Q: A glycine sits among bulky side chains on a helix of the target, a response regulator receiver domain-containing protein from Mucilaginibacter.

The target sequence is: MIIPTSAVNTCIIDNNKIYAYGFKKLLSIKDLSNQVTHFDNGSEAIAHLRDPDNAQNLPDIIFLDLSMPVMDGWEFMKEFEEIKSQLGKKISVYILSSSIDSQDIDRAKNIPSISDYIFKPVDVQRLQEIFKDLQGIARQ

The starting antibody Fv is: VH: EVQLVESGAEVKKPGSSVKVSCKASGYTFTDYHMHWVRQAPGQGLEWMGGIAPEKQLPYYAQKFQGRVTITADESTSTAYMELSSLRSEDTAVYYCARSDLIQINKMDVWGQGTTVTVSS VL: QSALTQPASVSGSLGQSVTISCTGTSSEVKNLRGVSWYQQHPGKAPNLMIYESNRHSGVSNRFSGSKSGNTASLTISGLQAEDEADYYCSSLLSDDSVVFGGGTKLTVL

How do they meet?

A: Heavy CDR-H3 lies over that glycine, target G22, while the light chain reaches the neighbouring loops. All structures and outcomes here are computed, with no affinity measurement behind them. Numbering is sequential along each chain; antibody residues are marked heavy or light, and the rest are the target's. The reference is the best design so far.

Q: The first trial pairs light N31→S in CDR-L1 with light Y51→F in the framework. The asparagine rests against I100, and the tyrosine grazes P121. What happens?

A: Predicted binding is about the same, so the start remains the reference. Serine still meets I100, and phenylalanine settles against P121. Heavy Q103 gains a hydrogen bond to the V122 backbone, while heavy E54 loses its packing with Y21, perhaps an even trade.

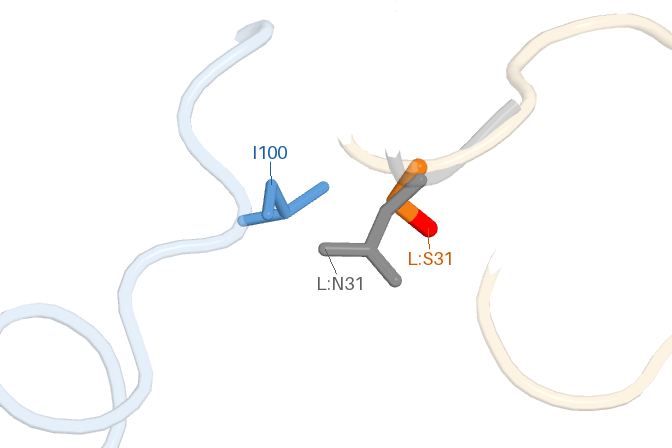
Light N31→S beside target I100, with the old side chain gray, the new one orange and the target blue. Dashes in these pictures mark polar contacts in a single prediction; the text follows the consensus of the predictions, so the two can differ.

Q: Heavy A52 in CDR-H2 lies against Y21. What does heavy A52→V do?

A: It makes little difference in silico and is not kept. Valine reaches I18 as well as Y21, so there seems to be room for a slightly larger hydrophobic group.

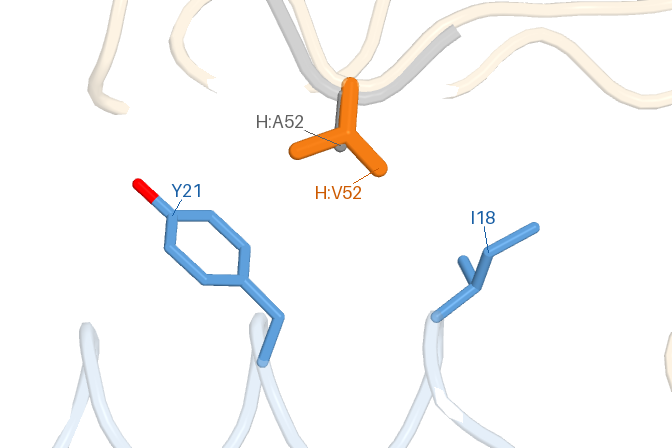
Heavy A52→V with target I18 and Y21.

Q: And heavy S99→G, at a CDR-H3 serine with no lasting target contact?

A: This is a large predicted gain and becomes the reference. Glycine has no lasting contact either. Light R33 even loses its hydrogen bond to the K120 backbone, and light L92 its contact with P121, so the contacts do not explain the result. Glycine may let the loop adopt a more suitable shape.

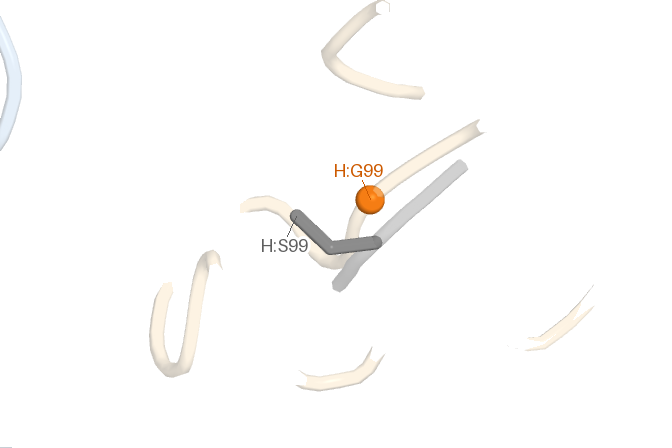
Heavy S99→G, with no target residue near enough to draw.

Q: Heavy I102 in CDR-H3 now nestles among Y19, F23, L26, P121 and V122. How does heavy I102→R fare?

A: Predicted binding is far weaker, and the edit is dropped. The variant cannot be placed reliably on the target, so its contacts are unknown. A long, charged side chain is probably costly to bury in this hydrophobic patch.

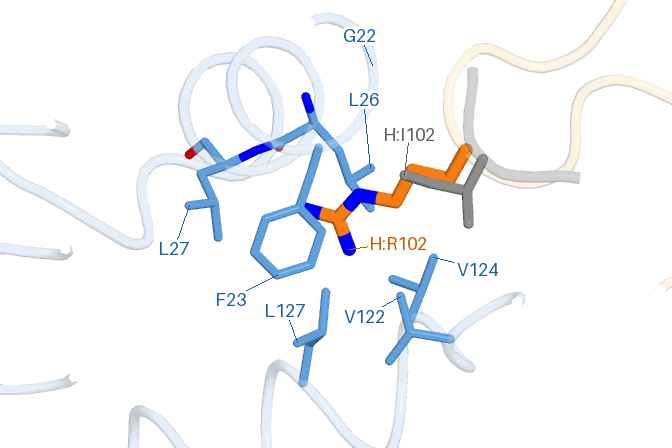
Heavy I102→R laid onto the earlier design's pose, near target F23, L26 and V122.

Q: Light G34 in CDR-L1 only brushes P121. What about light G34→I?

A: It underperforms in silico, so glycine stays. Isoleucine does press against P121, but its branched bulk may strain the loop or crowd its neighbours.

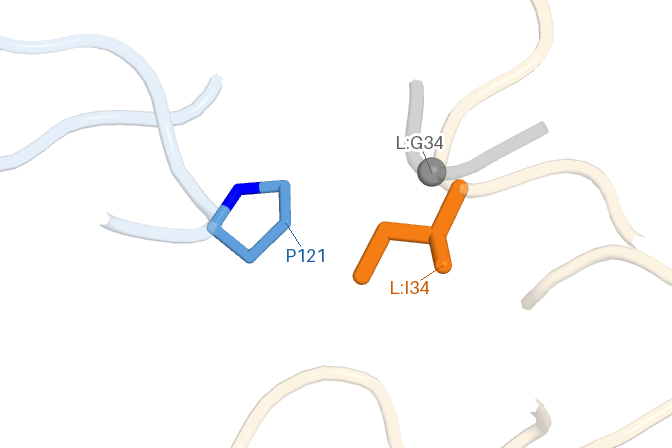
Light G34→I beside target P121.

Q: What comes of light N31→Y, at the asparagine that touches I100?

A: The modelled interaction holds level, and the reference stands. Tyrosine also lies against I100, where a larger ring apparently adds nothing useful.

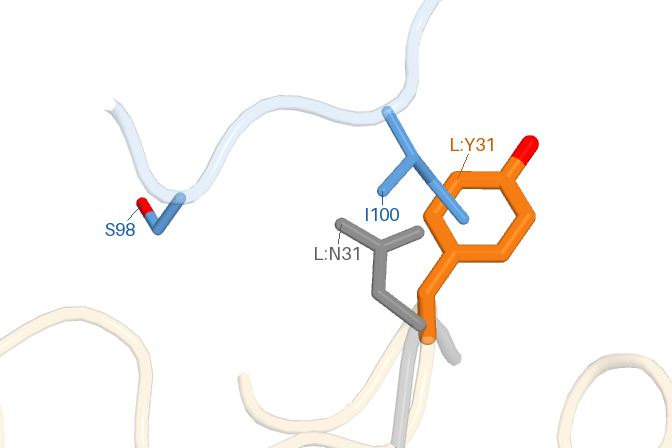
Light N31→Y with target S98 and I100.

Q: Heavy I102→S replaces the isoleucine among Y19, F23, L26, P121 and V122. With what result?

A: A large predicted loss rules it out. Serine makes a hydrogen bond to the V122 backbone but gives up the packing. That polar bond seems a poor substitute for buried nonpolar surface.

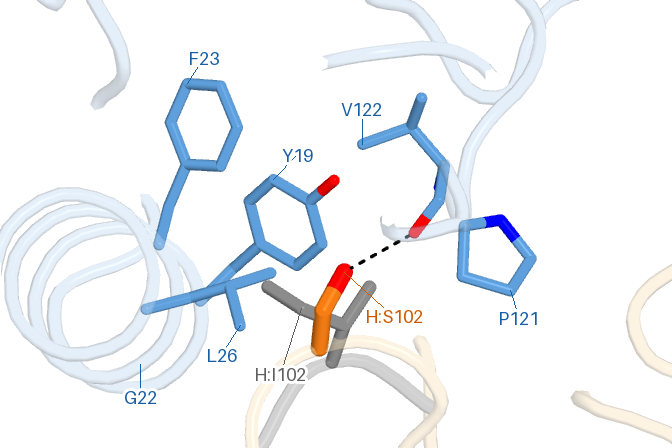
Heavy I102→S with target Y19, F23, L26 and V122.

Q: Another trial combines heavy I102→L, in that same patch, with light L93→I, at a CDR-L3 leucine lacking any regular target contact. How does the pair do?

A: It outperforms the reference in silico, and both edits are carried forward. Heavy L102 covers Y19, G22, F23 and L26, while light I93 still has no regular contact. Light L92 regains P121, and light D95 meets N16, though it also nears the like-charged D14. Leucine may fit the helix better, or CDR-L3 may shift; neither edit can take the credit alone.

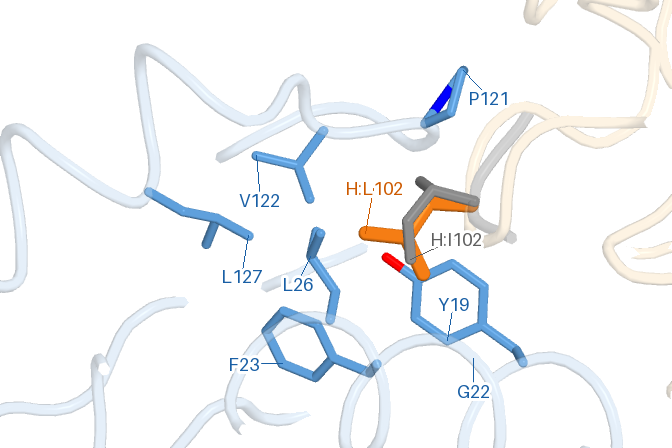
Heavy I102→L with target Y19, G22, F23 and L26.

Q: Heavy Y59 in CDR-H2 leans on I18. What does heavy Y59→L bring?

A: The edit is expected to hurt, so tyrosine remains. Leucine still touches I18, but light D95 loses its packing with N16. The broad aromatic ring may seat this edge of the interface better.

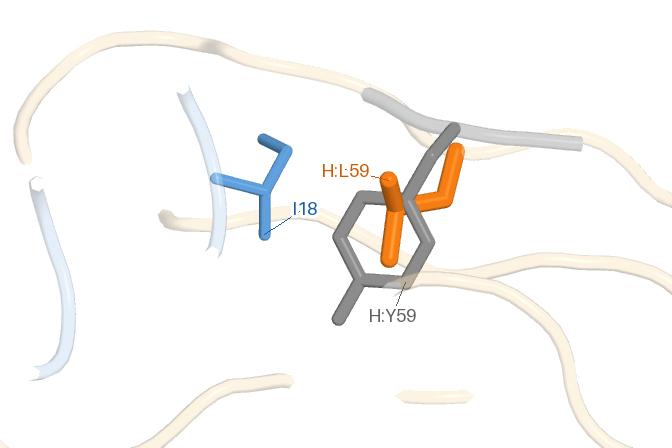
Heavy Y59→L beside target I18.

Q: In this reference, light N31 touches I100 and hydrogen-bonds to the S98 backbone. How does light N31→Y behave here?

A: Predicted binding again hardly moves, and asparagine stays. Tyrosine preserves both contacts, suggesting that neither depends on asparagine in particular.

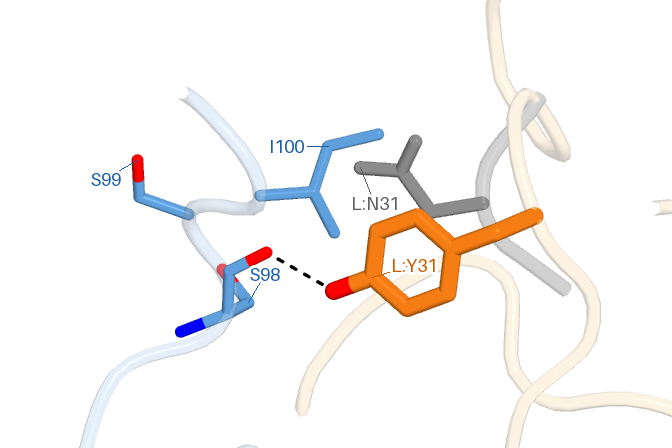
Light N31→Y with target S98, S99 and I100.

Q: Heavy K55 in CDR-H2 lies along Y21, while light D96 in CDR-L3 hydrogen-bonds to N16 and touches I18. What of heavy K55→I with light D96→S?

A: The pair ties with the reference in silico and is set aside. Isoleucine keeps Y21, and serine keeps both the N16 bond and I18, though light L92 slips off P121. Neither charge looks essential, but opposing effects could be cancelling.

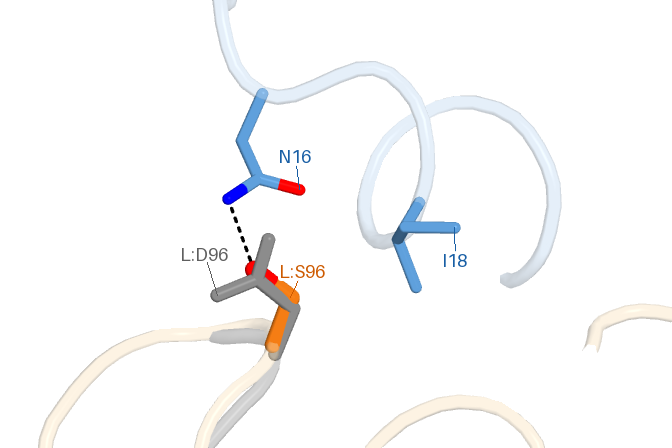
Light D96→S with target N16 and I18.

Q: Light D95 in CDR-L3 sits near D14, contacts N16, Y19 and K120, and forms a salt bridge with that lysine. What follows from light D95→Y?

A: The modelled interaction gets weaker, so aspartate is retained. Tyrosine spreads over Y19, S98, K120 and P121 and hydrogen-bonds to the K120 backbone. The lost salt bridge probably matters more than the added packing or the relief from D14's negative charge.

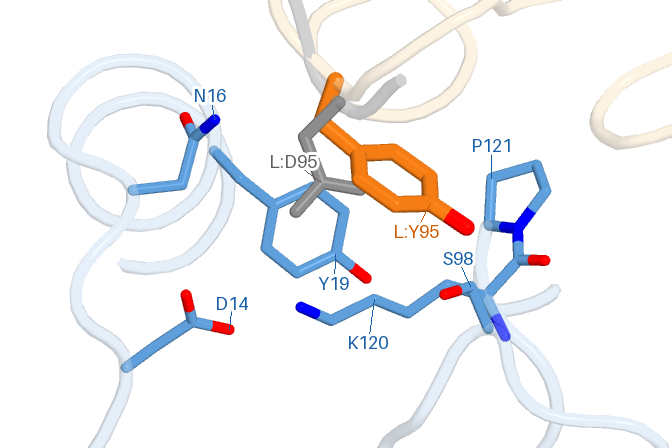
Light D95→Y with target D14, Y19, K120 and P121.

Q: Light R33 in CDR-L1 rests on S98 of the target. And light R33→Y?

A: There is no appreciable predicted change, and the reference holds. Tyrosine keeps S98 and adds K120 and P121. Light E52 also reaches P121 as light L92 leaves it, so the packing may simply be redistributed.

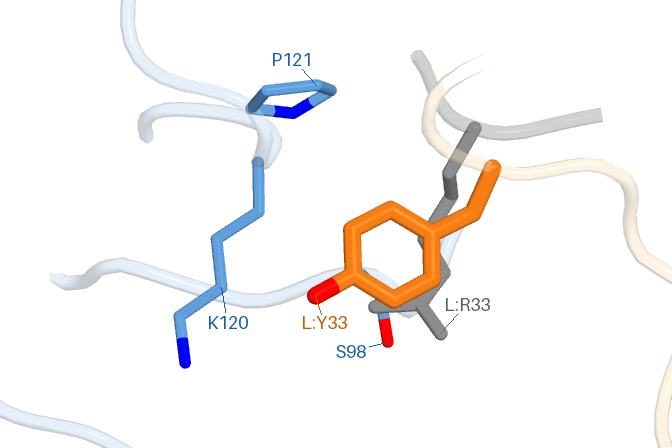
Light R33→Y with target S98, K120 and P121.

Q: Heavy T30 in CDR-H1 skims Y21 and K25. What if heavy T30→S accompanies light D95→Y, at the aspartate paired with K120?

A: Together they give a predicted loss, and neither is kept. Serine skims the same residues, tyrosine contacts Y19, S98 and K120, and light L92 loses P121. Since the tyrosine edit also underperforms alone, the missing salt bridge is again the likely cause.

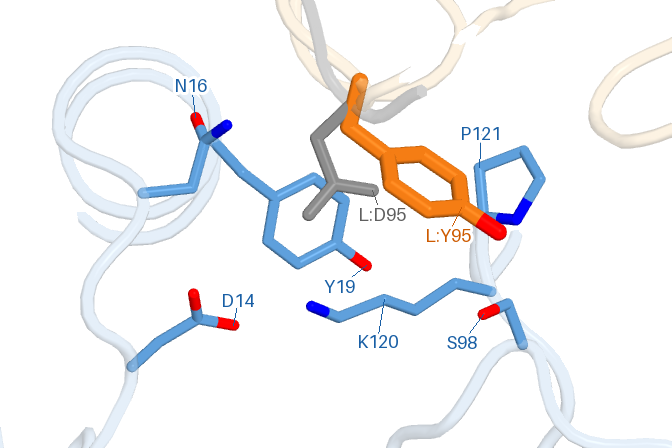
Light D95→Y in the paired trial, with target Y19, S98 and K120.

Q: Heavy L101 in CDR-H3 lies across G22, K25 and L26. How does heavy L101→Q compare?

A: Predicted binding is weaker, so leucine stays. Glutamine keeps G22 and K25 but loses L26. Its polar amide is presumably less suited to this largely nonpolar stretch of helix.

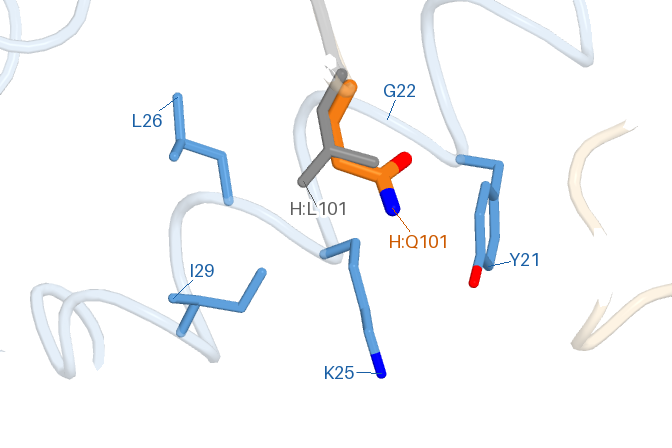
Heavy L101→Q with target G22, K25 and L26.

Q: Heavy H33 in CDR-H1 makes only glancing contact with I18. What does heavy H33→S do?

A: It underperforms by a wide margin in silico and is discarded. Serine has no persistent target contact, and heavy L101 loses L26. The histidine ring may brace CDR-H3, which would explain so large an effect from so little direct contact.

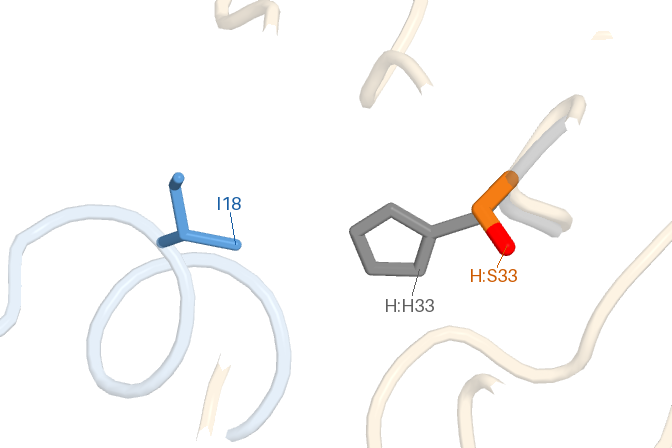
Heavy H33→S near target I18.

Q: And heavy T30→E, at the threonine on the fringe of Y21 and K25?

A: The prediction is essentially unchanged, and threonine stays. The new residue hydrogen-bonds to Y21 through its backbone, so its charge seems to find little use.

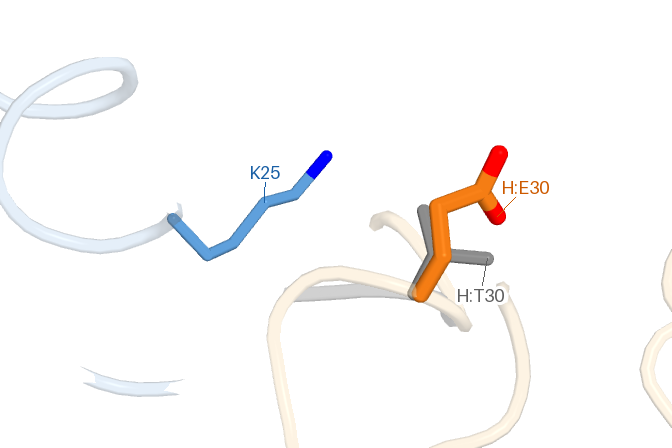
Heavy T30→E near target K25.

Q: Which design is best overall?

A: The one carrying heavy S99→G, heavy I102→L and light L93→I. Its predicted binding is far stronger than the start's, and its interface is modelled with confidence.

Its sequence is: VH: EVQLVESGAEVKKPGSSVKVSCKASGYTFTDYHMHWVRQAPGQGLEWMGGIAPEKQLPYYAQKFQGRVTITADESTSTAYMELSSLRSEDTAVYYCARGDLLQINKMDVWGQGTTVTVSS VL: QSALTQPASVSGSLGQSVTISCTGTSSEVKNLRGVSWYQQHPGKAPNLMIYESNRHSGVSNRFSGSKSGNTASLTISGLQAEDEADYYCSSLISDDSVVFGGGTKLTVL

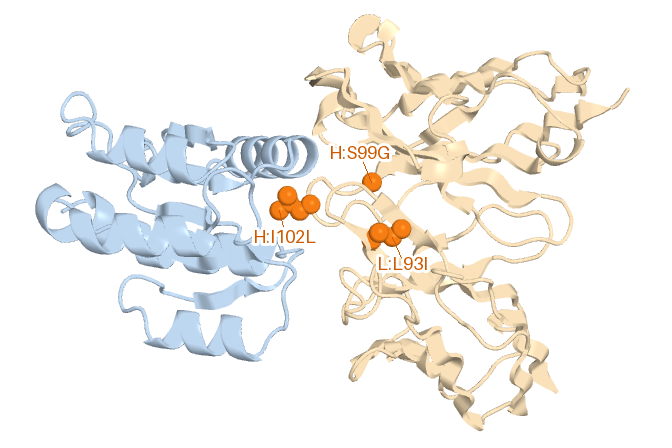
The whole final complex, with the target pale blue, the binder pale orange and side chains that differ from the start as orange spheres.

Q: What does this target want from a binder?

A: The predictions favor nonpolar side chains at heavy 101 and 102, leucines in the best design, covering G22 and its neighbours Y19, F23 and L26. They also favor glycine at heavy 99 and histidine at heavy 33, probably for loop shape and support. Around that core, they prefer tyrosine at heavy 59 against I18 and aspartate at light 95 facing K120. Heavy D31 and heavy E54 form salt bridges with K25, though no trial tests them.

The predictions argue against polar or charged replacements in the hydrophobic core, bulk at light 34, and trading the K120 salt bridge for a ring. Heavy 30, heavy 52, light 31 and light 33 tolerate change, but extra contacts there bring no predicted gain.